# Designing a minibinder against a bacterial NUDIX hydrolase

The target is a bacterial protein of the NUDIX hydrolase family, and the sequence used here may be just one domain of it.

Target sequence: MQTENFHPGLSIDCVIFGFHENELKVLLLKLKKDDRWALPGGFVEKDKDVDSEAVRVLKKRTGLDHIFLKQFHLFGDVDRIEPSHSDTMVKKGVIPPELKGWFDQRFVTVGYYALVEYSRVKAPTPDLTSERCDWRPLSDLPPMMLDHAQILKKAHQTLKKELNDQPIGLNLLPEHFTMPELQALYETVLEKSLDRRNFRRKMLSYDILIQTDLQRKGGAHKAPLLYKFDKEKYNNAILSGLQSGW

Starting binder, a 94-residue minibinder: SEAKERFDKILDDLESGKMSKEEVKDLSKISDEIDRFFKKTQGKTFEEQKKKLYKNNPELRELFEKYGLKIEELSSQETNDYFWRLDELLDELN

In silico complex, binder last:
Amino acid sequence: MQTENFHPGLSIDCVIFGFHENELKVLLLKLKKDDRWALPGGFVEKDKDVDSEAVRVLKKRTGLDHIFLKQFHLFGDVDRIEPSHSDTMVKKGVIPPELKGWFDQRFVTVGYYALVEYSRVKAPTPDLTSERCDWRPLSDLPPMMLDHAQILKKAHQTLKKELNDQPIGLNLLPEHFTMPELQALYETVLEKSLDRRNFRRKMLSYDILIQTDLQRKGGAHKAPLLYKFDKEKYNNAILSGLQSGW
Amino acid sequence: SEAKERFDKILDDLESGKMSKEEVKDLSKISDEIDRFFKKTQGKTFEEQKKKLYKNNPELRELFEKYGLKIEELSSQETNDYFWRLDELLDELN
């Protein structure tokens, strides 16, 4: 790692949300020789755009490619840094001693998040500081490095606020889904119960769904309707905003 | 099964407009009571809720009997599917 090629004191961290088994999950890295976990993150090269570097770092750390990352916050509190962090990494043999000075810097970090289909993650190879990459439930996080738990909390709060005028589900659900399945996703993210009939009526009023003629096997012959998103109308709703909250 | 066929016919008749105003009102009561019951038992599995629904709601049991709806013969997935589809159709009529 040639540290002279990177912006000093600037890092990025990515919060990757997935939805599986009616749980909101986040993609985390298990640290080498440590019981803590970390967000996929890295550093920004001096001659590269920050947004492009976030995509490169995510791919390097997790194998995820072609992900739209949304920048949501800059974490710059003076006290976000753990003073002994670099010393601990050197003592445990995770980084060589010559990198201690780089990791001793006061870093500010740019937070990014994305919504990713749970099945897209493969088992990526270990890297310098991490031994594996796994989905972990947001409701039962493992011990986290530095302030990464706070970054996760802020990302989740941001997502909740955005649901007041933006839809969710296109990247988190299978292509075809029922209204109850979409409601379960919304309730899980919002951490509250929604009225079944009000949810259906409001969701249909957004005009972002296509009703299909498809039926699932193994359930009732007259099962709930299967929908898919109209991608153009969904993306327009992201850009222009929806008129009512949850 | 006989339970599935009966439920299918009720839903078909409702969708096609073959139900009387009294029948639609009865089905609406069924749907409202089911929704109210699930809100009271939120956080429990559907199978647990299904068991309690049948035992604890004598008015609802009478309506199920009137329309031949034998939910004890259905799986939890089938019961949930039929109840949700019923609610969809009734909501469309309003």

The site on the target is rich in positive charge. It includes the helical residues Pro180, Arg196, Arg197 and Arg200, the neighbouring loop residue Asp195, and a loop running from Ala220 to Leu225. The binder meets it with helices 1, 2 and 5. Throughout, residues numbered below 100 are the binder's, and those above 100 are the target's.

All structures and outcomes here come from a structural model and, though plausible, remain untested by experiment. Each mutant is built on the template, meaning the best design so far, and is compared with it.

## The acidic face and its neighbours

Q: What happens when the starting binder takes Asp12Ser in helix 1, along with Gln77Val and Glu88Asn in helix 5?

A: Predicted affinity decreases sharply, and the model cannot place the binder with confidence. In the template, Asp12 forms a salt bridge with target Lys222, while Gln77 only grazes Gly219. Glu88 lies against Arg200, Pro224 and Leu225 and hydrogen-bonds to the Leu225 backbone. Removing two acids that face a basic site is a plausible cause, although this mutant cannot separate the mutations.

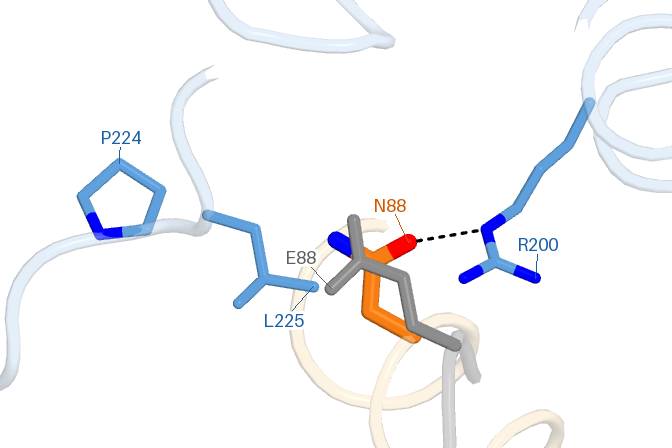
Glu88Asn beside target Arg200, Pro224 and Leu225, with the old side chain in gray, the new one in orange and target residues in blue. Throughout, dashed lines are the polar contacts of just the one model drawn; the text follows the consensus of the predictions, so the two can differ.

Q: How does Asp32Phe in helix 2 fare together with Glu78Leu and Asp91Glu in helix 5?

A: This mutant ranks worse. Phe32 merely brushes target Arg197, where aspartate made a salt bridge, and Leu78 gives up a faint touch on Gly219 and Ala220. Glu91 still rests against Arg200 but, despite keeping its charge, loses the salt bridges to Arg200 and Arg201. A new one between binder Glu15 and Lys222 apparently does not make up for the losses.

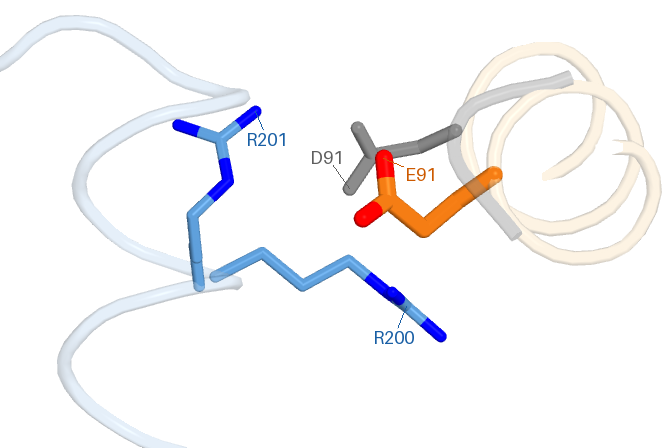
Asp91Glu with target Arg200 and Arg201.

Q: What does Lys39Tyr, in helix 2, do on its own?

A: Computed binding goes down. Lys39 pairs with target Asp195, an acid within this mostly basic site, whereas the tyrosine finds no lasting contact. The mutation seems to give up a salt bridge for nothing in return.

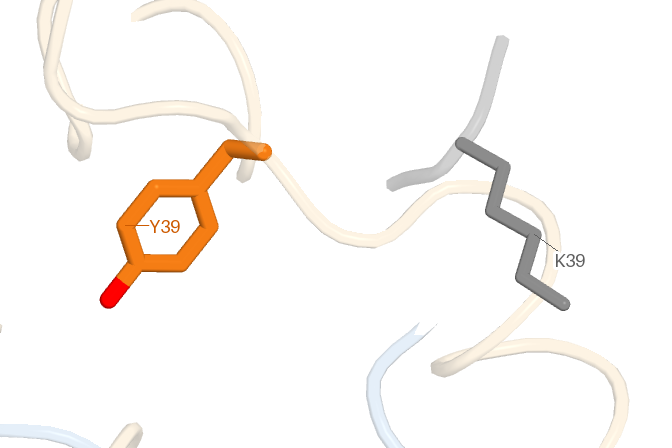
Lys39Tyr with the old binder laid onto the new pose, where no target residue is near enough to be drawn.

Q: And Glu88Ala alone, in helix 5?

A: The mutant is less likely to bind, by the model, and no reliable pose emerges. Alanine can neither hydrogen-bond to the backbone of target Leu225 through its side chain nor span the surface from Arg200 to Pro224. Asparagine here was also part of a mutant that ranked worse, so glutamate's reach and charge probably both matter.

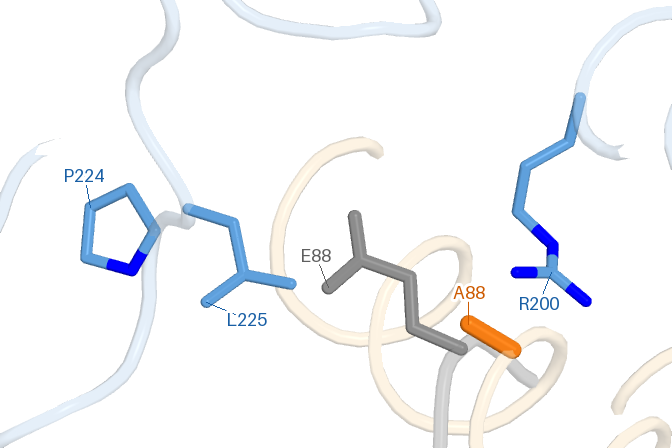
Glu88Ala with target Arg200, Pro224 and Leu225.

Q: How does helix 5 respond to Glu78Met, Asp81Glu and Asp87Ala together?

A: The binder is predicted to bind worse, and its placement becomes uncertain. Glu78 hardly meets the target, but Asp81 hydrogen-bonds to the Ala220 backbone and nestles against Ala223 and Pro224. Asp87 forms salt bridges with Arg196, Arg197 and Arg200. Removing that central charge is the obvious suspect, though lengthening residue 81 could also contribute.

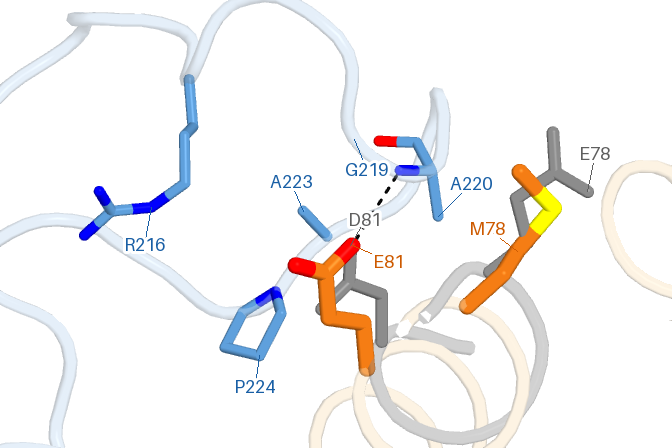
Asp81Glu and Glu78Met near target Gly219, Ala220, Ala223 and Pro224.

## Helices 1 and 2, around Lys222 and Arg197

Q: What comes of Asp8Asn in helix 1?

A: Predicted affinity increases, and this mutant becomes the template. Asp8 simply leans on target His221 and Lys222, while Asn8 hydrogen-bonds to the backbone of Ala220 and Lys222. An amide can donate hydrogen bonds to backbone carbonyls, which a carboxylate cannot, and this likely explains the gain. Binder Asp81 also shifts from Ala220 to a hydrogen bond with His221, and Glu78 settles against that histidine.

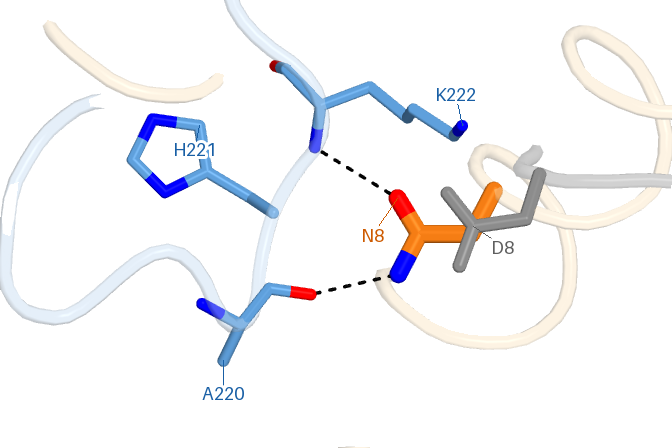
Asp8Asn with target Ala220, His221 and Lys222.

Q: With Asn8 in place, what is the effect of Ser31Leu in helix 2?

A: Computed binding goes down. Ser31 hydrogen-bonds to target Arg197 through both its side chain and its backbone, but leucine only skims Arg196 and Arg197. The hydrogen bonds from Asn8 disappear too, suggesting that a bulky, nonpolar group here disturbs the whole pose.

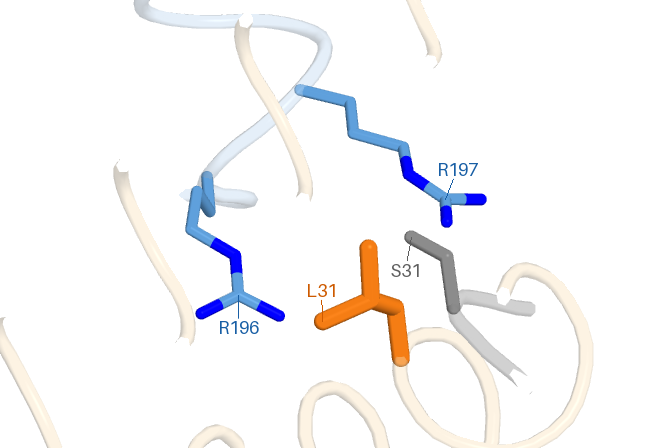
Ser31Leu with target Arg196 and Arg197.

Q: What about Phe38Tyr, further along helix 2?

A: It ranks worse. Neither ring keeps steady contact with the target, and the only addition is binder Lys39 resting against Asp195. The contacts do not explain this result.

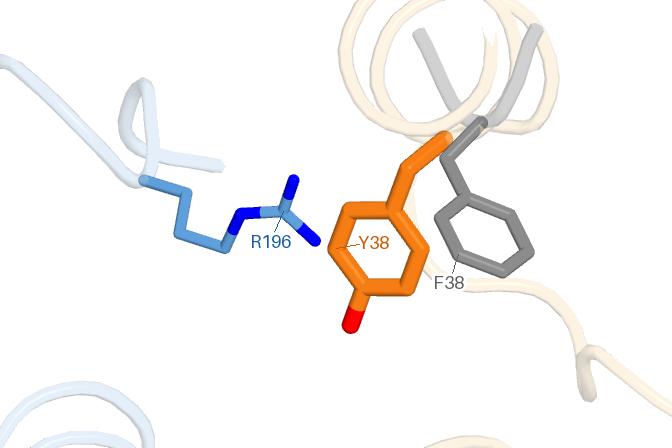
Phe38Tyr near target Arg196.

Q: How does the same helix take Asp32Asn?

A: The mutant is predicted to bind worse. The salt bridge to target Arg197 becomes a neutral hydrogen bond, and binder Asp81 loses its hydrogen bond to His221. Compare position 8, where the same swap gained backbone partners. Here the partner is a charged side chain, so the acid appears to suit it better, which also fits the earlier mutant carrying Phe32.

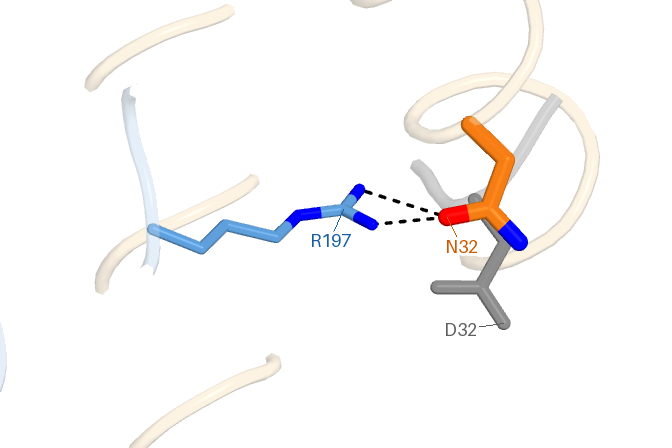
Asp32Asn with target Arg197.

Q: What follows from Asp12Ala in helix 1?

A: Predicted affinity decreases steeply. The salt bridge with target Lys222 gives way to a glancing touch. Binder Asn8 also loses its hydrogen bond to Ala220, and Asp87 its salt bridge to Arg200. Asp12 thus seems to anchor helix 1 to the target loop, and its loss may have hurt the Asp12Ser mutant as well.

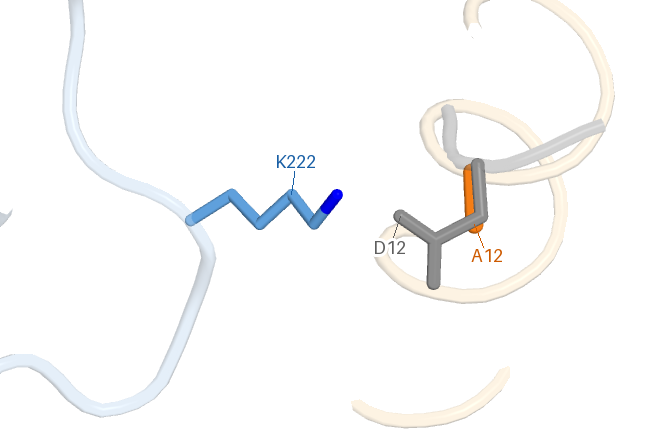
Asp12Ala with target Lys222.

## Where helices 2 and 5 meet the target

Q: What if Phe38Asp in helix 2 is combined with Gln42His in the following loop and Arg85Tyr in helix 5?

A: By the model, this mutant is far less likely to bind, and it has no dependable pose. Arg85 lies along target Ala223, Pro224 and Leu225, where a rigid ring may fit poorly. Gln42 has only slight contact with Ser193. Phe38 has no stable target partner, but a charge there might disturb the binder's own packing. Any of these could be responsible.

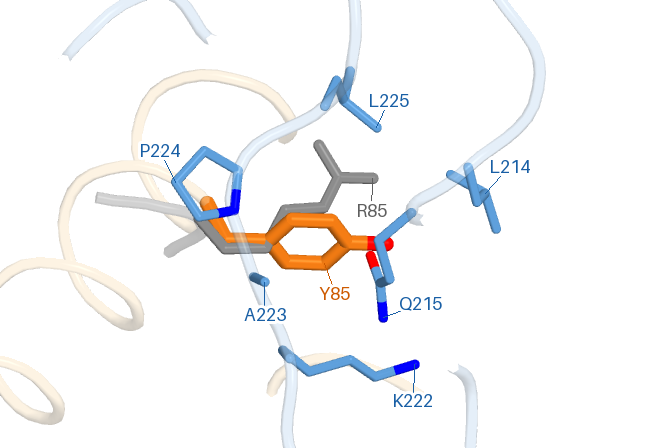
Arg85Tyr beside target Lys222, Ala223, Pro224 and Leu225.

Q: How do Ser31Val and Asp35Val in helix 2 fare with Trp84Gln in helix 5?

A: The mutant ranks far worse, with no convincing placement on the target. Trp84 covers target Met179, Pro180, Gln183, Arg196 and Pro224, a broad patch that polar glutamine probably fills poorly. Val31 lacks the hydroxyl that bonds to Arg197. Val35 removes a charge lying awkwardly near Asp195, but its side chain cannot hydrogen-bond. The separate effects remain unresolved.

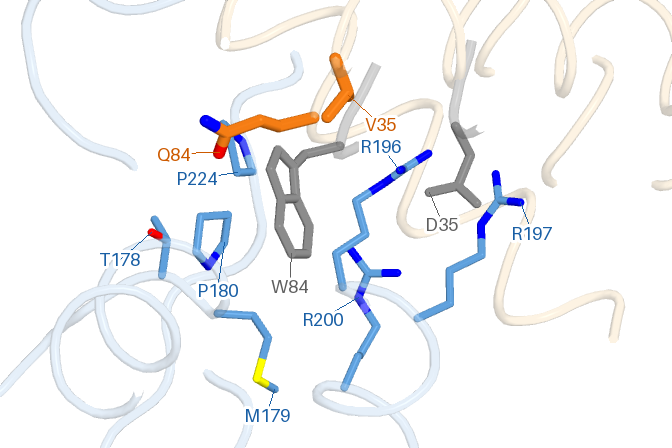
Trp84Gln and Asp35Val with target Met179, Pro180, Arg196, Arg197 and Pro224.

Q: What about Ser28Asp and Asp35Asn in helix 2, with Trp84Phe in helix 5?

A: Computed binding goes up, and all three mutations pass into the template. Ser28 has no regular partner, whereas Asp28 forms a salt bridge with target Arg197. Asn35 replaces the like-charge encounter with Asp195 by hydrogen bonds to that residue and to the Arg196 backbone. Phe84 covers the same patch as tryptophan and also reaches Arg200.

Each change makes chemical sense, but none can be credited alone. Meanwhile, binder Lys39 loses its salt bridge to Asp195, and Asp87 loses the one to Arg200.

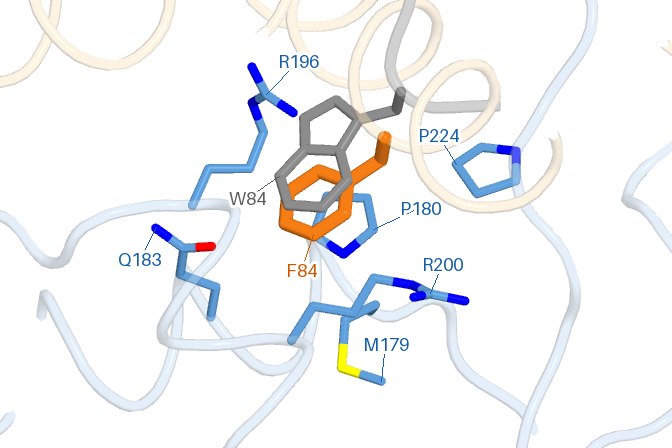
Trp84Phe with target Met179, Pro180, Gln183, Arg196, Arg200 and Pro224.

Q: What does Lys39Tyr do on this template?

A: It is predicted to bind better and is carried forward. Lys39 now only grazes target Ser193 and Asp195, while Tyr39 lays its ring against Leu194 and Asp195. Binder Asn35 also gains contact with Arg197. The same mutation ranked worse on the starting design, where it cost a salt bridge and found no partner. The likely difference is that the bridge is already gone and the ring can now reach the surface.

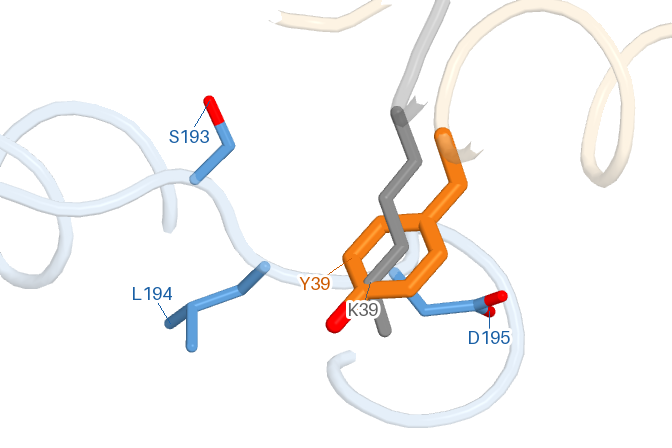
Lys39Tyr with target Ser193, Leu194 and Asp195.

Q: What is the effect of Glu92Asp in helix 5?

A: Predicted affinity is essentially unchanged, and the template stays as it is. Glu92 makes only marginal contact with target Gln211 and Leu225, and the shorter aspartate makes none that lasts. There seems to be little at stake at this edge of the interface.

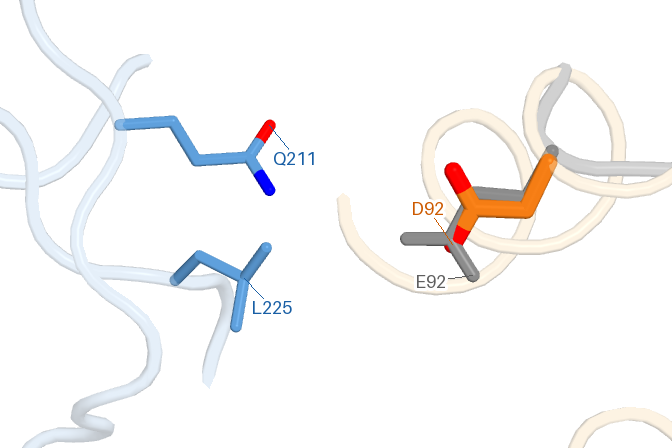
Glu92Asp near target Gln211 and Leu225.

## What this target wants from a binder

The best design carries Asp8Asn, Ser28Asp, Asp35Asn, Lys39Tyr and Trp84Phe. It ranks far better than the start, and its modelled interface is confident.

Final sequence: SEAKERFNKILDDLESGKMSKEEVKDLDKISDEINRFFYKTQGKTFEEQKKKLYKNNPELRELFEKYGLKIEELSSQETNDYFFRLDELLDELN

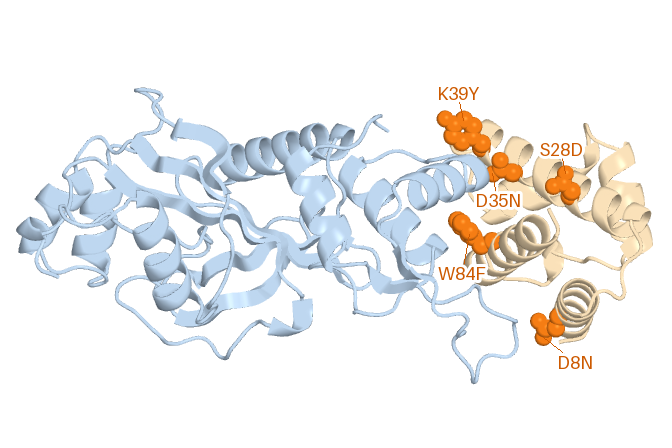
The whole final complex, with the target in pale blue, the binder in pale orange and the side chains that differ from the start as orange spheres.

The predictions favor acids facing the target's basic side chains. Single mutants support binder Asp12 against Lys222 and Asp32 against Arg197, as well as Glu88 reaching the Leu225 backbone. Glu15, Asp28, Asp87 and Asp91 also form salt bridges in the final model, though none is tested alone.

Where the target offers backbone or an acid, the model prefers neutral polar groups: Asn8 at the Ala220 loop and, on less direct evidence, Asn35 beside Asp195. Position 31 appears to need a small hydrogen-bonding residue such as serine. An aromatic ring at 84 suits the patch around Pro180 and Pro224, while tyrosine at 39 is favored only once the changes at 28, 35 and 84 are in place.

The predictions argue against stripping the anchoring acids, putting hydrophobic side chains at 31 or 32, or trading a salt bridge for a ring that finds no partner. They also favor leaving Phe38 alone, even though it has no steady contact with the target.